Antibody variants against the SlyX-like protein of Wohlfahrtiimonas

The target was the SlyX-like protein from Wohlfahrtiimonas: MDDLRARVDELEQREAFHELTIETLNQCLIDQQRQIEDLHNQLITLSSKLAEKTEDSQISLLDERPPHY

The starting antibody Fv, numbered sequentially along each chain, was: VH: EVQLVQSGAEVKKPGSSVKVSCKASGGSFSLSLISWVRQAPGQGLEWMGGIVPGIDKINYAQKFQGRVTITADESTSTAYMELSSLRSEDTAVYYCARWHIFNDEPTIWGQGTLVTVSS VL: NFMLTQPHSVSESPGKTVTISCTRSSGSIRSFWLYWYQQRPGSAPTTVIYRGDERPSGVPDRFSGSIDSSSNSASLTISGLKTEDEADYYCQSFDAKRFITVFGGGTKLTVL

Folding the sequences together gives this model.
Amino acid sequence: MDDLRARVDELEQREAFHELTIETLNQCLIDQQRQIEDLHNQLITLSSKLAEKTEDSQISLLDERPPHY
Amino acid sequence: EVQLVQSGAEVKKPGSSVKVSCKASGGSFSLSLISWVRQAPGQGLEWMGGIVPGIDKINYAQKFQGRVTITADESTSTAYMELSSLRSEDTAVYYCARWHIFNDEPTIWGQGTLVTVSS
Amino acid sequence: NFMLTQPHSVSESPGKTVTISCTRSSGSIRSFWLYWYQQRPGSAPTTVIYRGDERPSGVPDRFSGSIDSSSNSASLTISGLKTEDEADYYCQSFDAKRFITVFGGGTKLTVL
Repeated sequence: MDDLRARVDELEQREAFHELTIETLNQCLIDQQRQIEDLHNQLITLSSKLAEKTEDSQISLLDERPPHY
Repeated sequence: EVQLVQSGAEVKKPGSSVKVSCKASGGSFSLSLISWVRQAPGQGLEWMGGIVPGIDKINYAQKFQGRVTITADESTSTAYMELSSLRSEDTAVYYCARWHIFNDEPTIWGQGTLVTVSS
Repeated sequence: NFMLTQPHSVSESPGKTVTISCTRSSGSIRSFWLYWYQQRPGSAPTTVIYRGDERPSGVPDRFSGSIDSSSNSASLTISGLKTEDEADYYCQSFDAKRFITVFGGGTKLTVL
């Protein structure tokens, strides 16, 4: 009985450590996913602004041409 | 490698509080177990409490329950220990120490912070 | 809660071998959660063994750790003793279920 209790306590110690590790890893993954999504959204925004500036530059070059009338 | 840098020495009067900081650099702060350990002059190492900042899991040694508050700020990778109602017997060097949650790295110790409590 | 019991002091001559014991009062001692720290006077502790028998980078191979399940104890063995090994040594473990950290009382090593 005492030997079985000692073995159960040991398994409970290992289980507690693994649960702590899993919980910590899961939260870290959640936080990293949020950071990746934020960076992705920032890249989309910057890409859209760059495309707008390129279009504005092309329009400005066309306006420099003399009108056909 | 992870490095822990603590705030400087403090002199306090009985009945006041002290807050010691521990800034981690290198490695993942969120995957760390940070403990506070004190050492009175000529004495051994005494665990005060610990925190896993990534999940805000905290426990205190029973001796310090009610007087100690341990917190962490993940944005600055800094842990804090505040000890209130200071007495002369709280004069000690206060260390932070870090274990990685995977237990795949050696324990890293801060340089220590001397807190002197005197009238 | 369990306790970790260390001898108060040990001494040995330079060049010889010393062993410092760390006995766990209840529950089985486990290498995975066993650490040894060296503390020289006026300095912070440093890790000399973790995971029961692993040495951090920079720790000489004359430092070794072991577990004896029959006595429920861990040992730090320092061979080829040097005067620079004169320090306090602490063992430490965890109670993961209670989220508690446990230190041994410390052992003063004197190199005569």

Nothing was measured in a laboratory; all structures and outcomes are computed predictions.

The first variant made light D95L in the starting template, where this CDR-L3 aspartate hydrogen-bonded to target Gln13. I'd call D95L a loser for predicted binding, by a wide margin. The antibody could no longer be placed reliably on the target, probably because leucine cannot supply that hydrogen bond.

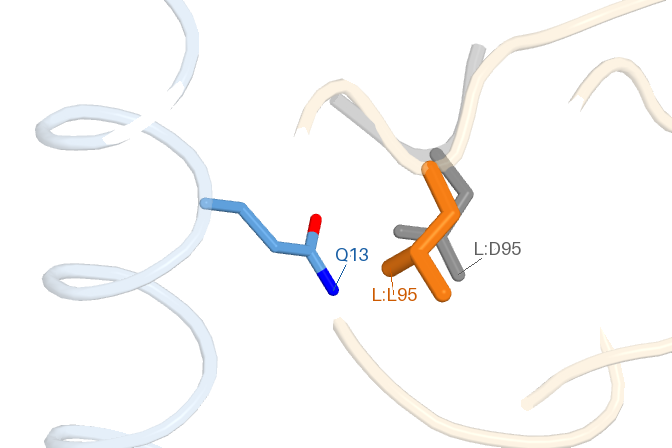
Light D95L beside target Gln13, with the old side chain gray, the new one orange and the target blue. In every panel, a dashed line is a polar contact in that particular model; the description keeps to bonds found in a majority of the models.

Light F94L changed the neighboring phenylalanine, which only grazed target Gln13. The predicted outcome for engagement of the target was essentially no change, and the template stayed. Leu94 made no consistent contact, which suggests that the ring had contributed little in this design.

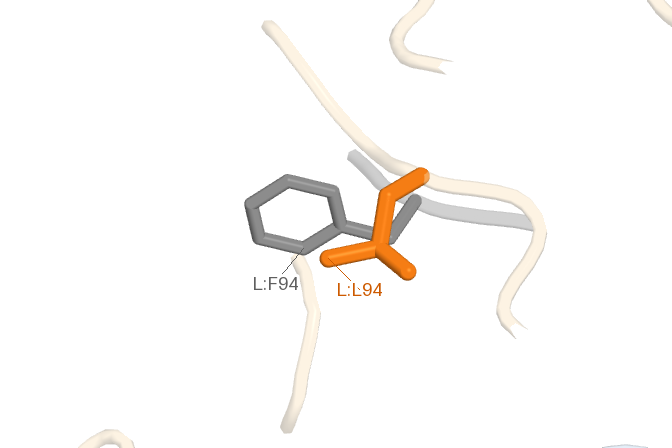
Light F94L, with no target residue near enough to be drawn.

Heavy I101N replaced a CDR-H3 isoleucine that lay against target Leu20, Thr21 and Thr24. The variant's predicted binding underperformed the template's. No dependable arrangement of the complex emerged. A polar amide was probably a poor partner for the leucine and the threonine methyl groups of this patch.

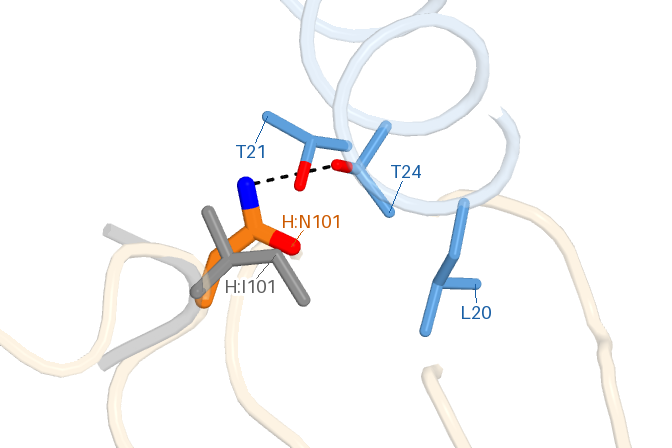
Heavy I101N with target Leu20, Thr21 and Thr24.

Heavy G54I added a side chain in CDR-H2, where glycine had just brushed target Gln27. When assessed, the binder outperformed the template in the prediction and took its place. Ile54 rested against target Gln27 and Cys28, likely covering surface that glycine left open. Elsewhere, light Ala96 gained contact with target Ala16, while heavy Ile101 lost target Thr21.

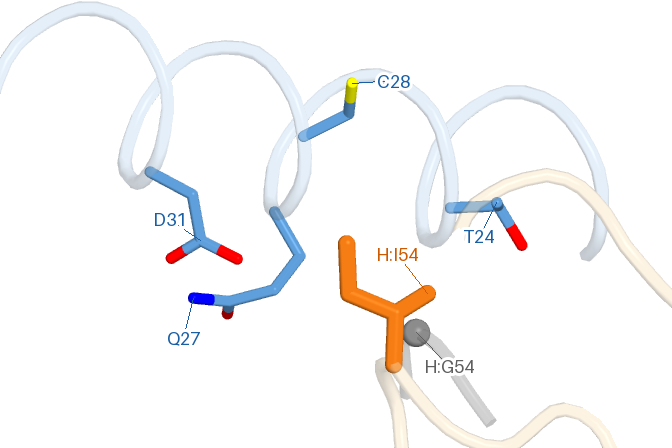
Heavy G54I with target Thr24, Gln27, Cys28 and Asp31.

Heavy F102I exchanged a CDR-H3 ring that touched target Thr21 and Leu25. I'd call it neutral for predicted binding, and it was not kept. Ile102 retained only the contact with Leu25, so a smaller hydrophobic side chain seemed sufficient here.

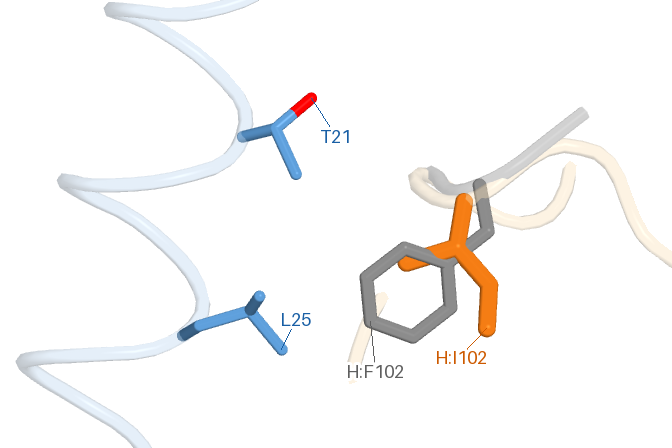
Heavy F102I with target Thr21 and Leu25.

Heavy I55H/light D95Y altered an isoleucine lying against target Glu23 and Gln27, along with the aspartate bonded to target Gln13. The computed outcome for engagement was a large loss. The complex was too uncertain for contacts to be read. Given light D95L, removing the aspartate may have been enough, but the histidine's share could not be separated.

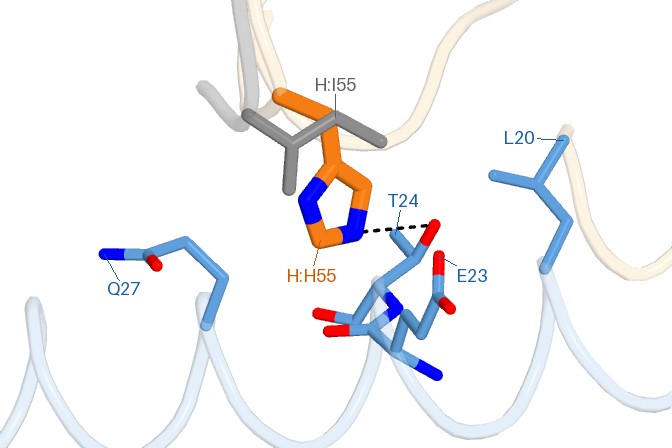
Heavy I55H with target Leu20, Glu23, Thr24 and Gln27.

Heavy L31F/I54W enlarged a CDR-H1 leucine that skimmed target Thr24 and the isoleucine covering target Gln27 and Cys28. This variant's predicted binding fell far below the template's. It had no reliable placement on the target. One or both rings may have been too bulky to fit against the helix.

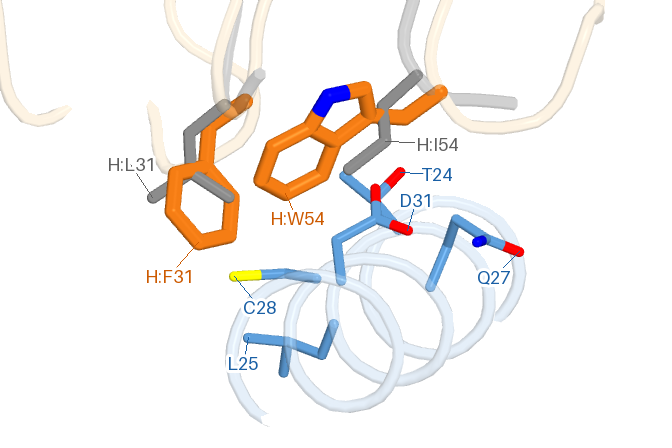
Heavy L31F/I54W with target Thr24, Leu25, Gln27, Cys28 and Asp31.

Light W33L shrank a CDR-L1 tryptophan that spanned target Gln13, Arg14 and Phe17. On assessment, the binder was predicted to perform like the template, which was retained. Leu33 touched only Phe17, and light Arg30 lost its salt bridge to target Glu10. New contacts may have compensated: heavy Ile101 met target Thr21, with a backbone hydrogen bond, and heavy Asn103 reached target Phe17.

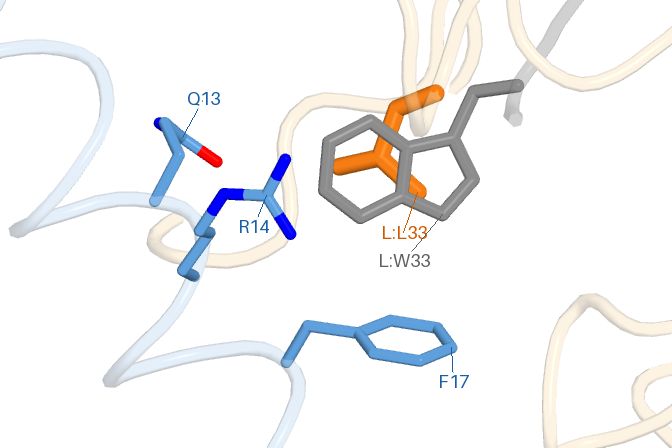
Light W33L with target Gln13, Arg14 and Phe17.

Heavy I101E/light W33R put charges in place of that same tryptophan and the isoleucine touching target Leu20 and Thr24. I'd call the pair a loser for modelled binding. Glu101 kept both contacts, Arg33 kept only target Phe17, and light Ala96 left target Ala16. Holding charges against nonpolar surface was probably costly, though neither mutation was tested alone.

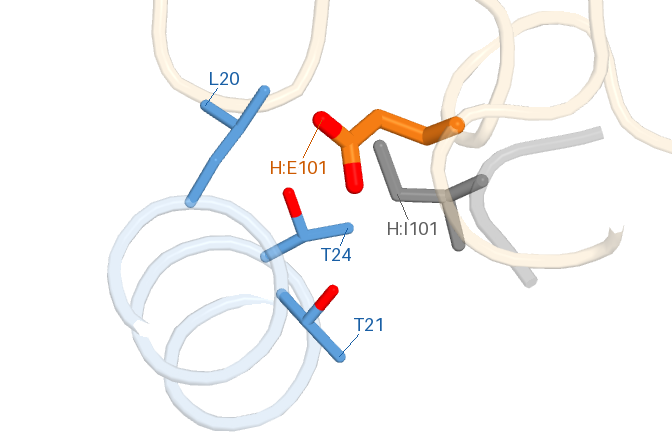
Heavy I101E with target Leu20, Thr21 and Thr24.

Heavy I55K/light F32W changed the isoleucine beside target Glu23 and Gln27 and a CDR-L1 ring resting on target Phe17. The predicted outcome for engagement was a severe loss. No trustworthy complex was obtained, so the cause remained open. Either the added charge or the larger ring could have disturbed the fit.

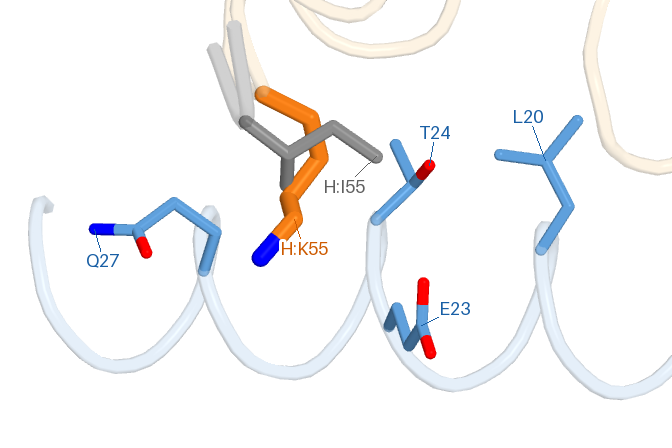
Heavy I55K with target Leu20, Glu23, Thr24 and Gln27.

Heavy F102V/light W33L trimmed two aromatics, the first touching target Thr21 and Leu25, the second target Gln13, Arg14 and Phe17. The variant's predicted binding outperformed the template's, and both mutations were carried forward. Val102 kept Leu25 and Leu33 kept Phe17. Heavy Leu31 gained target Thr24 and Leu25, while heavy Ile101 traded target Thr24 for Thr21. Light W33L alone had been neutral, so the gain came from the valine or the combination, perhaps by letting the helix settle closer to the heavy chain.

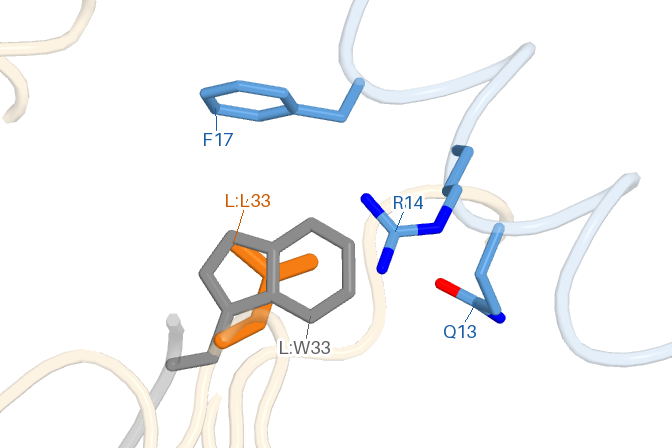
Light W33L beside target Gln13, Arg14 and Phe17.

Heavy I55Y/light F94M replaced the isoleucine on target Glu23 and Gln27 and a phenylalanine in marginal contact with target Gln13 and Leu20. When assessed, the binder underperformed the template in the prediction. Tyr55 touched Glu23 and target Thr24 but lost Gln27, and Met94 only grazed Gln13. Heavy Leu31 also lost its packing against target Leu25, as did light Lys97 against Gln13. The tyrosine may have nudged the helix, although its effect was not isolated.

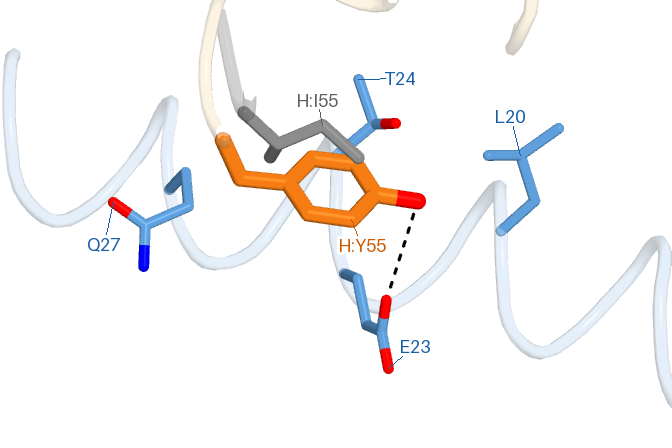
Heavy I55Y with target Leu20, Glu23, Thr24 and Gln27.

Heavy I101F placed a ring where isoleucine now touched target Leu20 and Thr21. The computed outcome for engagement was an improvement, and this variant became the template. Phe101 reached target Phe17, Leu20 and Thr24, while heavy Val102 added target Thr21 and Thr24. A larger nonpolar side chain apparently bridged successive helical turns, consistent with the poorer results of variants carrying asparagine or glutamate here.

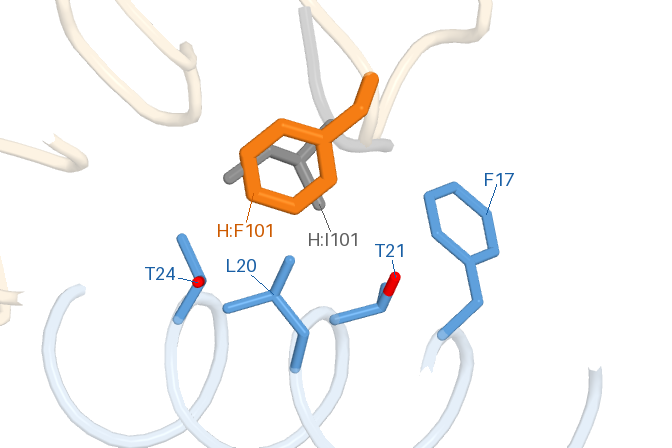
Heavy I101F with target Phe17, Leu20, Thr21 and Thr24.

Heavy V52F enlarged a CDR-H2 valine that scarcely reached target Leu20 and Thr24. The variant's predicted binding greatly underperformed the template's. Phe52 and heavy Ile54 both settled against Thr24, but heavy Leu31 lost target Leu25 and Cys28, and heavy Ile55 lost target Gln27. The ring probably acted as a wedge, making its own contact at its neighbors' expense.

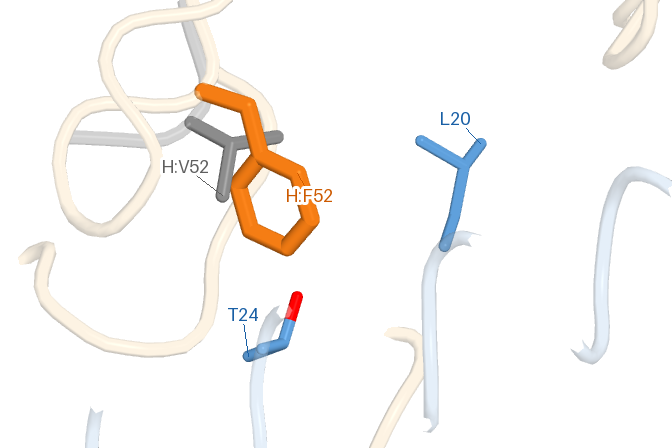
Heavy V52F with target Leu20 and Thr24.

Light F32L removed a ring that by now lay against target Arg14 and Phe17. I'd call it neutral for predicted binding, and the template stood. Leu32 had no stable contact, and packing was lost between light Arg30 and target Glu10, light Leu33 and target Phe17, and light Lys97 and target Ala16. However, target Asp9 gained a salt bridge with light Arg24 and a hydrogen bond with light Ser31, which may have offset those losses.

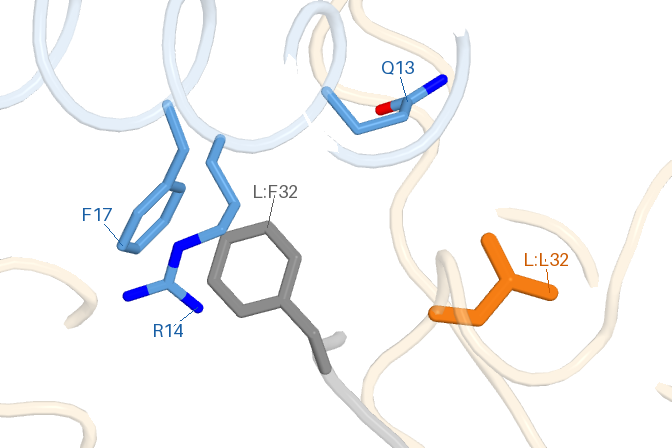
Light F32L with target Gln13, Arg14 and Phe17.

Heavy V52L/light K97F changed the valine near target Leu20 and Thr24, plus a CDR-L3 lysine that ran along target Glu12, Gln13 and Ala16 and formed a salt bridge with Glu12. The predicted outcome for engagement was a loss. Leu52 only brushed Thr24, and Phe97 kept just Ala16. Among other shifts, light Arg30 lost its salt bridge to target Glu10. Lost charge pairing was a plausible cause, as was crowding at heavy position 52.

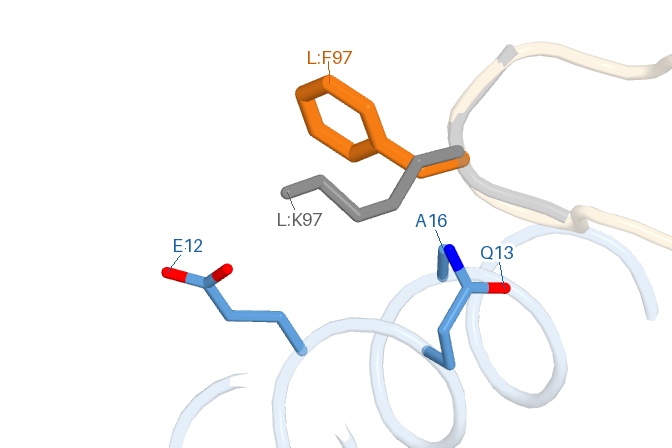
Light K97F with target Glu12, Gln13 and Ala16.

The best design carried heavy G54I/I101F/F102V and light W33L. Its predicted binding was far better than that of the start, with moderate confidence in the modelled interface.

Its sequence was: VH: EVQLVQSGAEVKKPGSSVKVSCKASGGSFSLSLISWVRQAPGQGLEWMGGIVPIIDKINYAQKFQGRVTITADESTSTAYMELSSLRSEDTAVYYCARWHFVNDEPTIWGQGTLVTVSS VL: NFMLTQPHSVSESPGKTVTISCTRSSGSIRSFLLYWYQQRPGSAPTTVIYRGDERPSGVPDRFSGSIDSSSNSASLTISGLKTEDEADYYCQSFDAKRFITVFGGGTKLTVL

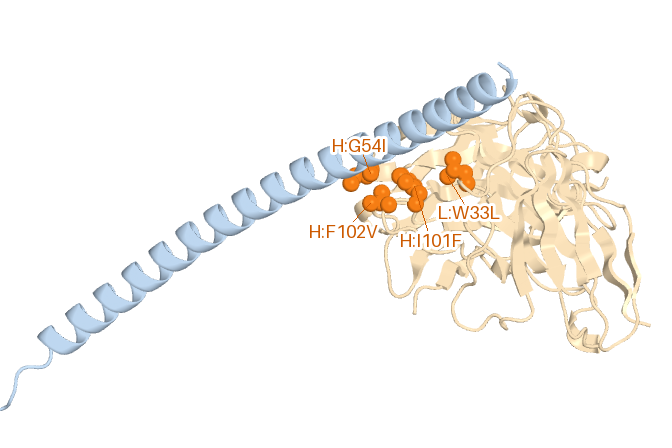
The whole final complex, with the target pale blue, the binder pale orange and the side chains that differ from the start as orange spheres.

Against this target, the predictions favor hydrophobic cover along the helix from Phe17 to Cys28. At the center, they favor phenylalanine at heavy 101 over target Phe17, Leu20 and Thr24, with a small valine at heavy 102 in combination with leucine at light 33. Aliphatic side chains at heavy 31, 54 and 55 cover the target from Glu23 to Cys28, although position 31 and position 55 were only ever changed alongside another mutation. At the polar end, the predictions favor light Asp95 and the light Ala96 backbone hydrogen-bonding to target Gln13, with light Arg30 and Lys97 opposite target Glu10 and Glu12. Light positions 32 and 94 each tolerated leucine.

The predictions argue against a polar residue at heavy 101, a ring at heavy 52 and the loss of light Asp95. On the weaker evidence of paired mutations, they also discourage bulky aromatics at heavy 31 and 54 and the replacement of heavy Ile55 or light Lys97.